The target is a LexA family protein from an unclassified Streptomyces, and the sequence shown may be only one domain of it. LexA proteins are best known as bacterial repressors that control the response to DNA damage. The binder is an antibody Fv, with a heavy chain (H:) and a light chain (L:), each numbered sequentially from its first residue. Structures and binding outcomes alike were computed, not measured.

Target sequence: MGCVIRLTARRLQILETITAHVAAHGVGPSIRELGGAVGLTSSSSVAHQLTQLERGGCLVRTGRAWSTAELTATAVRRLAASR

Starting design: VH: QVQLQESGPGLVKPSETLSLTCTVSGGSISSGVILWGWIRQPPGKGLEWIGSILARGLTFYNPSLKSRVTISVDTSKNQFSLKMNSMTAADTAVYYCARLDFGSSGSGGGGDYIIIKYWGQGTLVTVSS VL: QSALTQPPSVSGAPGQRVAISCTGSSANINAGYAVHWYQQLPRTAPKLLIYGNSNRPSGVPDRFSGSQSGTSASLVITGLQPEDEADYFCQSARPTRPILVFGTGTKVTVL

The site on the target is mostly helical. Its center is a greasy strip built from V76, L79, A80 and A81, with T19 and A23 alongside. Charges sit around that strip: E16 at one side, R77 within it, and E70 on a nearby strand with V60. Loop residues such as G2 and T74 complete the surface.

In the starting model, the heavy chain covered most of this site. H:V33, H:L54, H:L58, H:F60, H:Y61 and H:F102 lay against the helices, H:R56 paired with E16, and H:D112 paired with R77. From the light chain, L:T96 met V60 and L:R97 formed a salt bridge with E70.

## Candidate 1: H:F102M + L:T96I

The first candidate changed one residue in each chain's third CDR loop. Together the mutations were predicted to be severely damaging, and the working design stayed as it was. H:F102 had rested against the target's V76 and R77, and L:T96 against V60. The model gave no reliable placement for the new side chains. Methionine is greasy but not aromatic, so losing the ring may have mattered; this pair alone cannot show which mutation was to blame.

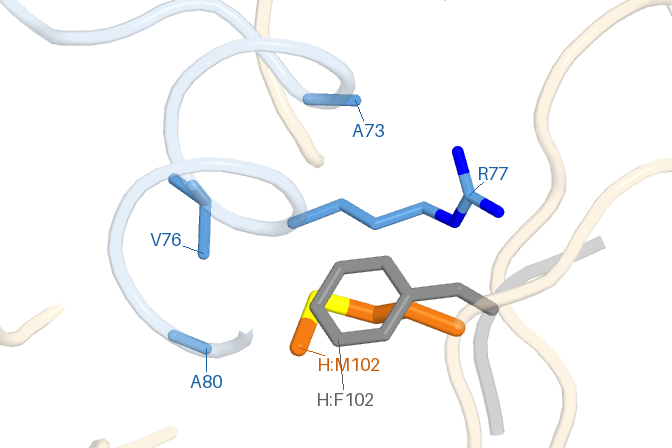
H:F102M beside the target's V76 and R77, with the old side chain in gray, the new one in orange and the target in blue. Dashes in these pictures mark polar contacts in a single prediction; the description keeps to bonds found in a majority of the models.

## Candidate 2: H:G110N + L:T96I

L:T96I returned, now with a mutation in CDR-H3. Computed binding was essentially unchanged, and the working design was kept. H:N110 made only slight contact with the target's M1 and G2, much as the glycine had with M1. L:I96 still lay against V60, a greasy neighbor that plausibly accepts either side chain. Since L:T96I was tolerated here, H:F102M becomes the likelier cause of the first candidate's loss.

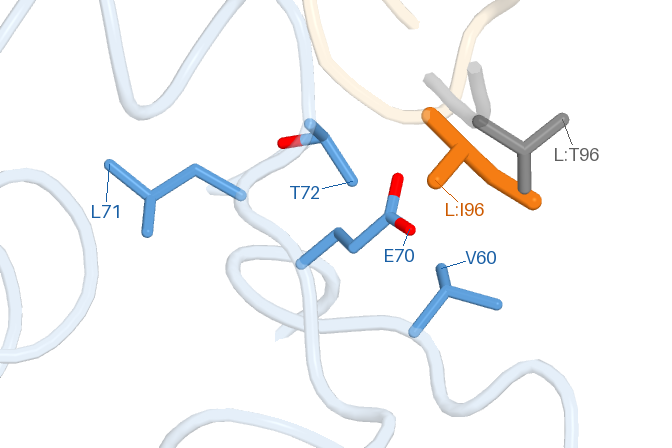
L:T96I near the target's V60, E70, L71 and T72.

## Candidate 3: H:I34Y + H:G111Y

Here two tyrosines entered the heavy chain, one in CDR-H1 and one in CDR-H3. The modelled interface improved, and both mutations were carried forward. H:Y34 had no lasting contact with the target, like the isoleucine before it. H:Y111 brushed G2 and T74, which the glycine had not reached. Elsewhere, H:K66 now touched the target's G26 and H:D112 touched A73. These small additions may have helped, but the two mutations cannot be separated.

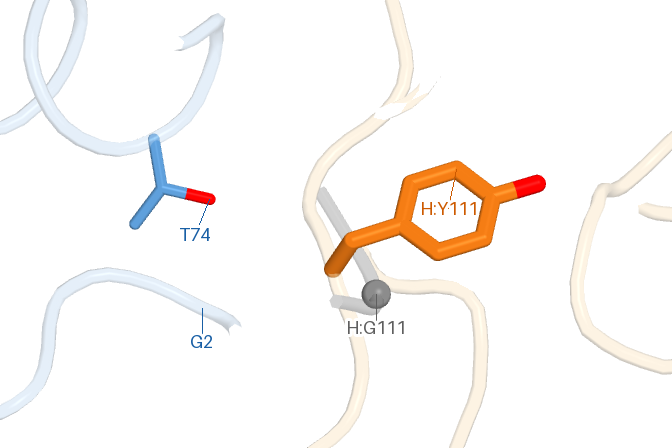
H:G111Y near the target's G2 and T74.

## Candidate 4: H:L58R + H:F102Y

This candidate altered two residues facing the helices, in CDR-H2 and CDR-H3. It was predicted to bind far more weakly and was dropped. H:L58 had lain against the target's E16, T19 and L79, and H:F102 against V76 and R77; neither replacement could be placed reliably. Arginine might have been drawn to E16, but its charge probably suits the greasy surroundings of L79 poorly. The share owed to H:F102Y is unknown.

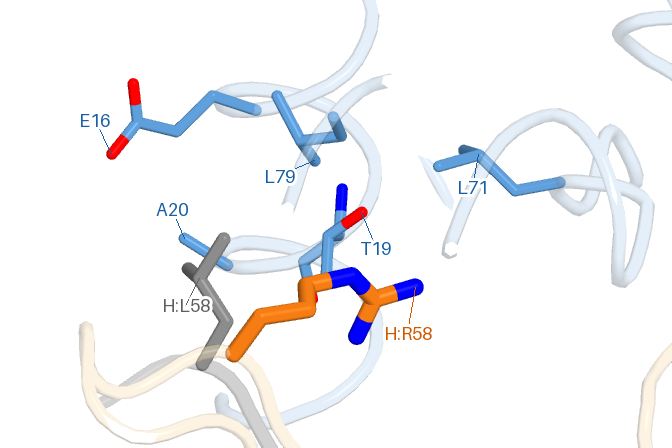
H:L58R, laid onto the earlier design's pose, near the target's E16, T19 and L79.

## Candidate 5: H:R56I + H:Y111F

Both side chains lost polar groups in this pair. Computed binding went down sharply, so the working design did not change. H:R56 had formed a salt bridge with the target's E16 and a hydrogen bond to the backbone of L79; H:I56 instead leaned on R83. H:F111 lost the light contacts with G2 and T74, and H:L58 no longer touched E16. A greasy isoleucine is probably a poor match for charged neighbors, though H:Y111F may have contributed.

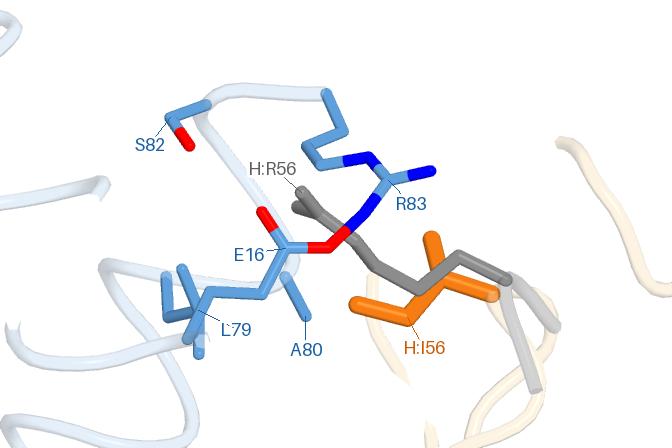
H:R56I near the target's E16, L79 and R83.

## Candidate 6: H:F102I + H:G109H

Two CDR-H3 mutations were tried together, and the modelled interface deteriorated badly. Neither was kept. H:I102 still touched the target's V76 and R77, so contact at that position was not simply lost. H:H109 gave up the glycine's faint contacts with M1 and G2. The clearest change was at H:D112, which lost its salt bridge with R77 while making a different hydrogen bond to T74. Losing that charge pairing is a plausible reason for the drop, whichever mutation caused it.

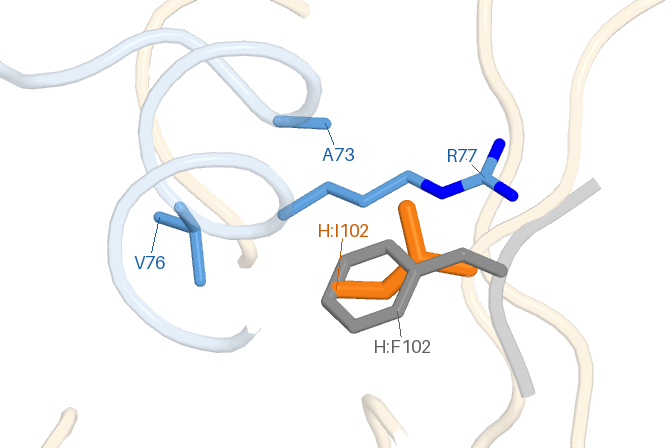
H:F102I near the target's A73, V76 and R77.

## Candidate 7: H:R56S + L:T96L

The arginine at H:56 was replaced again, this time by a small polar residue, alongside a light-chain mutation. The pair was predicted to be tolerated, with no real change, and the working design remained in place. H:S56 had no steady contact, so the salt bridge with the target's E16 was gone. L:L96 left V60, but its backbone hydrogen-bonded to the backbone of A73, and H:V33 gained contact with R77. Those gains may have offset the loss.

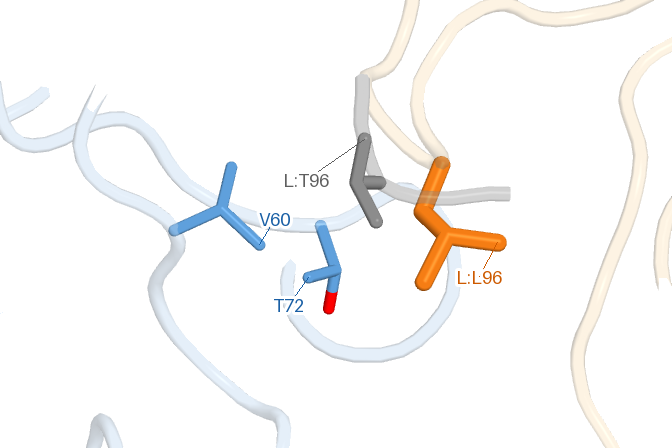
L:T96L near the target's V60 and T72.

## Candidate 8: H:L58K + L:T96L

With L:T96L present once more, a lysine replaced H:L58. The result was predicted to be heavily damaging, and the candidate was set aside. The leucine had lain against the target's E16, T19 and L79, but no dependable pose emerged for either new side chain. Because L:T96L had just been tolerated in another pairing, suspicion falls on H:L58K. As with arginine, a positive charge seems ill suited to the greasy part of this pocket, even with E16 nearby.

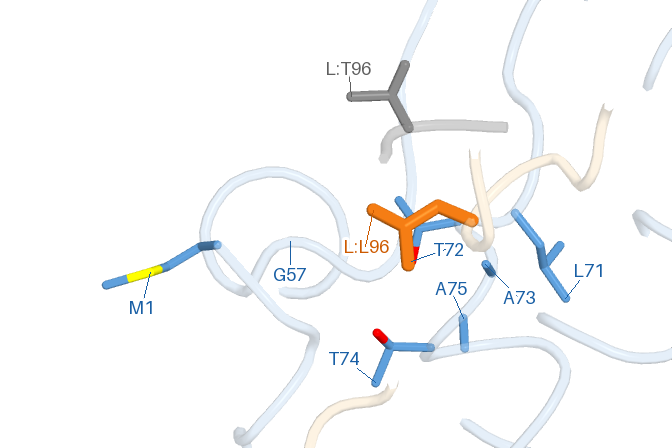
L:T96L, laid onto the earlier design's pose, near the target's L71, T72 and A73.

## Candidate 9: H:S104R + L:P98A

A long charged residue entered CDR-H3 while a proline left CDR-L3. The candidate was predicted to bind more tightly, and both mutations joined the working design. The contacts do not explain why. H:R104 only grazed the target's R77, which carries the same charge, and L:A98 lost the proline's contact with V76.

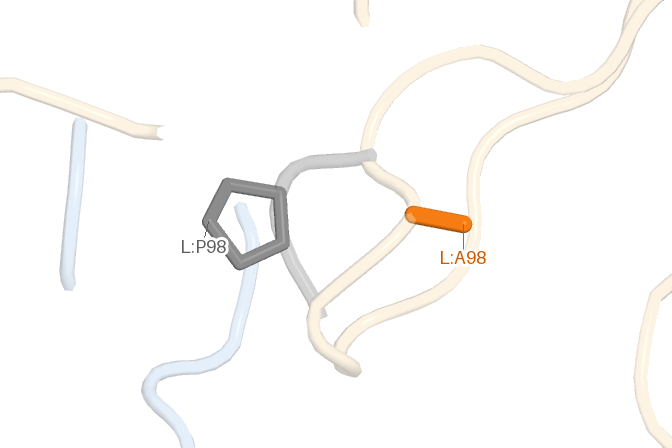
L:P98A, with the old binder laid onto the new pose and no target residue close enough to be drawn.

## Candidate 10: H:Y111N + L:P95N

Asparagine was introduced at two loop positions, replacing the tyrosine adopted earlier at H:111. Computed binding went up, and both mutations were retained. H:Y111 had lightly touched the target's T74; H:N111 lightly touched G2, G57, T72 and T74. H:D112 added a hydrogen bond to T74, while L:N95 kept only a trace of the proline's contact with V60 and T72. A small polar side chain may suit this loop surface, though the pair was not separated.

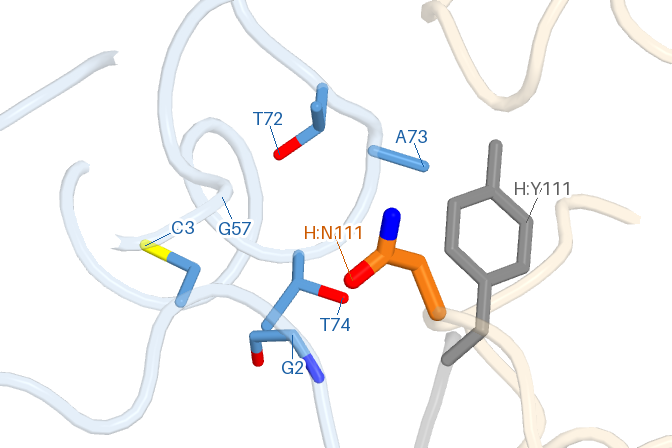
H:Y111N near the target's G2, G57, T72 and T74.

## Candidate 11: H:V33W + H:L35W

Two CDR-H1 residues were both enlarged to tryptophan. The modelled interface deteriorated severely, leaving the working design untouched. H:V33 had sat against the target's R77, A80 and A81, and H:L35 against V76. Neither tryptophan settled into a trustworthy position. Such bulk was probably too much for a closely packed surface, but the two mutations cannot be judged apart.

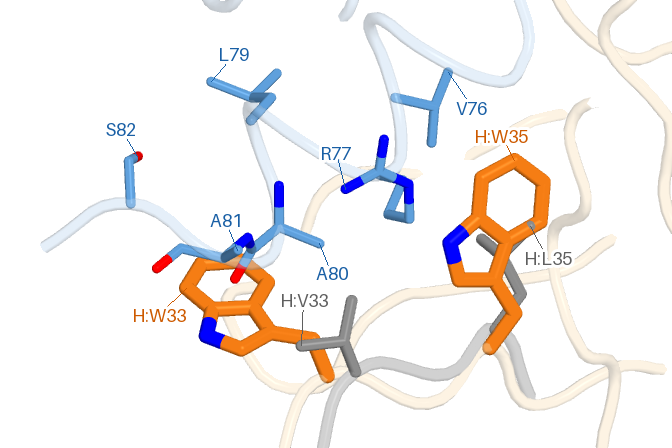
H:V33W and H:L35W, laid onto the earlier design's pose, near the target's V76, R77, A80 and A81.

## Candidate 12: H:L58F + L:I99Q

At H:58 the leucine gave way to another greasy side chain, and L:I99 became polar. This candidate was predicted to perform about as well as the working design, which was not replaced. H:F58 kept the contacts with the target's E16, T19 and L79, consistent with a position that favors greasy groups. L:Q99 lost a faint contact with E70, while L:T96 gained a hydrogen bond to that residue.

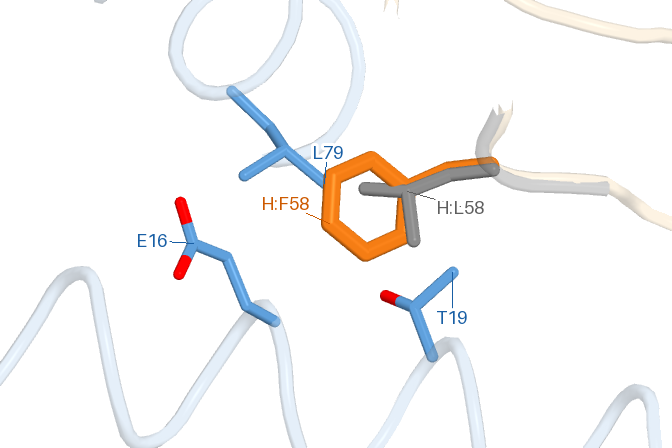
H:L58F near the target's E16, T19 and L79.

## Candidate 13: H:F102I + H:D112P

H:F102I reappeared, joined by a proline in place of H:D112. The pair was predicted to be strongly damaging and was not adopted. H:D112 had formed a salt bridge with the target's R77 and hydrogen bonds to T74, besides touching A73. Proline carries no charge to pair with R77, a likely part of the loss. Neither new residue had a dependable pose, and H:F102I may have added to the harm.

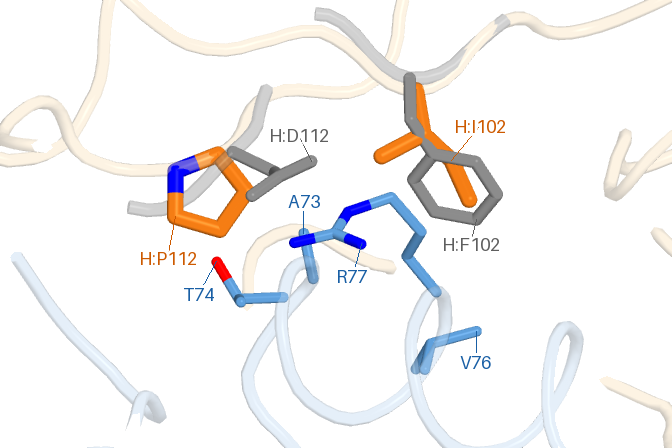
H:F102I and H:D112P, laid onto the earlier design's pose, near the target's A73, T74, V76 and R77.

## Candidate 14: H:Y61V + H:F102R

Two aromatic residues were removed, one from CDR-H2 and one from CDR-H3. Predicted binding was much weaker, so the working design stood. H:Y61 had contacted the target's A23, and H:F102 had covered V76 and R77. The new side chains could not be placed with confidence. An arginine at H:102 would bring a positive charge toward R77, a probable source of repulsion, but the effect of H:Y61V remains unresolved.

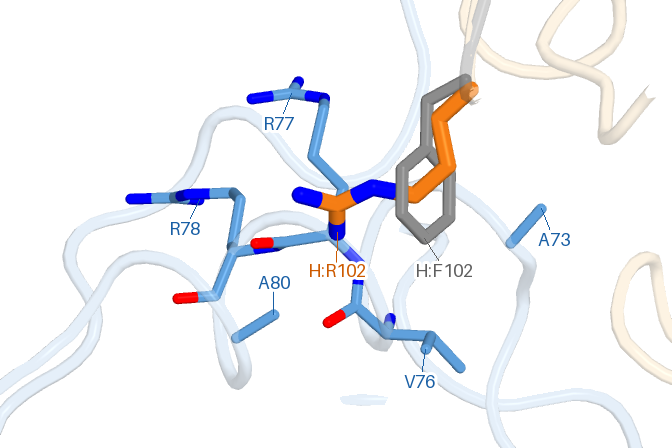
H:F102R, laid onto the earlier design's pose, near the target's V76, R77 and A80.

## Candidate 15: H:R56N + H:F102N

Asparagine replaced both H:R56 and H:F102. The candidate was predicted to bind far more weakly, and neither mutation was accepted. H:R56 had held the target's E16 by a salt bridge and hydrogen-bonded to S82 and the backbone of L79, while H:F102 lay on V76 and R77. No reliable pose was found for the replacements. Polar asparagine is a poor substitute for an aromatic ring against V76, which may explain much of the loss.

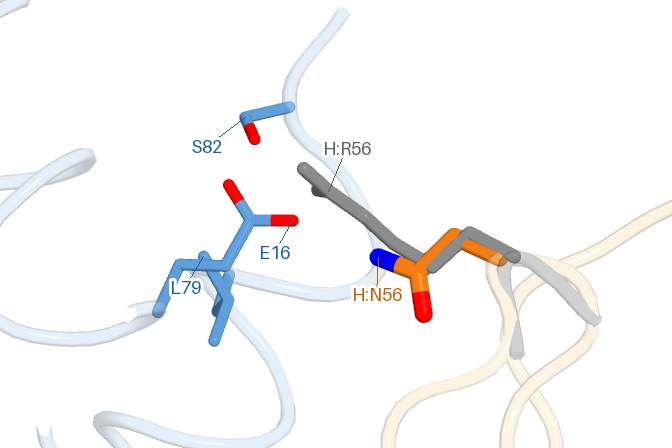
H:R56N, laid onto the earlier design's pose, near the target's E16, L79 and S82.

## The final design

The best design overall was the one reached with candidate 10. It differs from the start by H:I34Y, H:S104R, H:G111N, L:P95N and L:P98A, and it is predicted to bind far more tightly than the start, through an interface modelled with confidence.

Final design: VH: QVQLQESGPGLVKPSETLSLTCTVSGGSISSGVYLWGWIRQPPGKGLEWIGSILARGLTFYNPSLKSRVTISVDTSKNQFSLKMNSMTAADTAVYYCARLDFGRSGSGGGNDYIIIKYWGQGTLVTVSS VL: QSALTQPPSVSGAPGQRVAISCTGSSANINAGYAVHWYQQLPRTAPKLLIYGNSNRPSGVPDRFSGSQSGTSASLVITGLQPEDEADYFCQSARNTRAILVFGTGTKVTVL

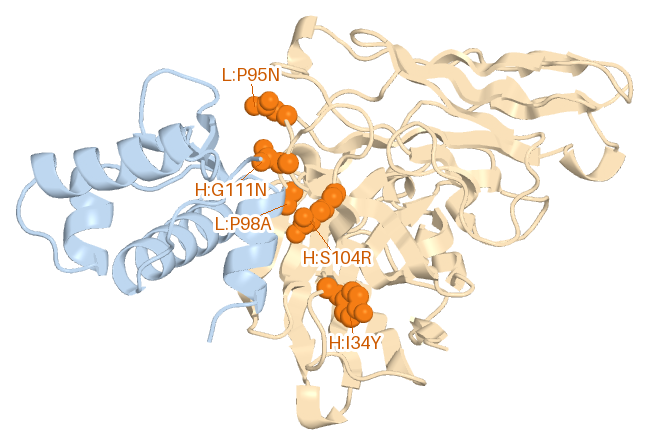
The whole final complex, with the target in pale blue, the binder in pale orange and the side chains that differ from the start as orange spheres.

## What this target wants from a binder

The predictions favor a greasy heavy-chain surface against the target's helices, framed by well-placed charges. H:F102, over V76 and R77, is the position to protect: every candidate that replaced it fared far worse, whether with a greasy, polar or charged residue. Each had a partner mutation, but methionine's partner was tolerated elsewhere, making the case against methionine the clearest.

H:58 needs a greasy side chain beside T19 and L79. Leucine and phenylalanine served about equally, while the candidates with lysine or arginine did badly despite E16 nearby. H:V33 and H:L35 are best left modest in size, since the paired tryptophans were predicted to be very harmful.

An acid at H:112 suits R77, and L:R97 offers the matching charge to E70, though L:R97 was never varied. H:R56 pairs with E16 but looks less essential: serine was tolerated alongside L:T96L, whereas isoleucine and asparagine appeared only in failing pairs. L:96 is permissive, accepting isoleucine or leucine.

At the loop edge, H:111 favored asparagine over tyrosine, though L:P95N came with it. The gains from H:I34Y, H:S104R and L:P98A are not explained by direct contacts, so they are better treated as useful predictions than as rules.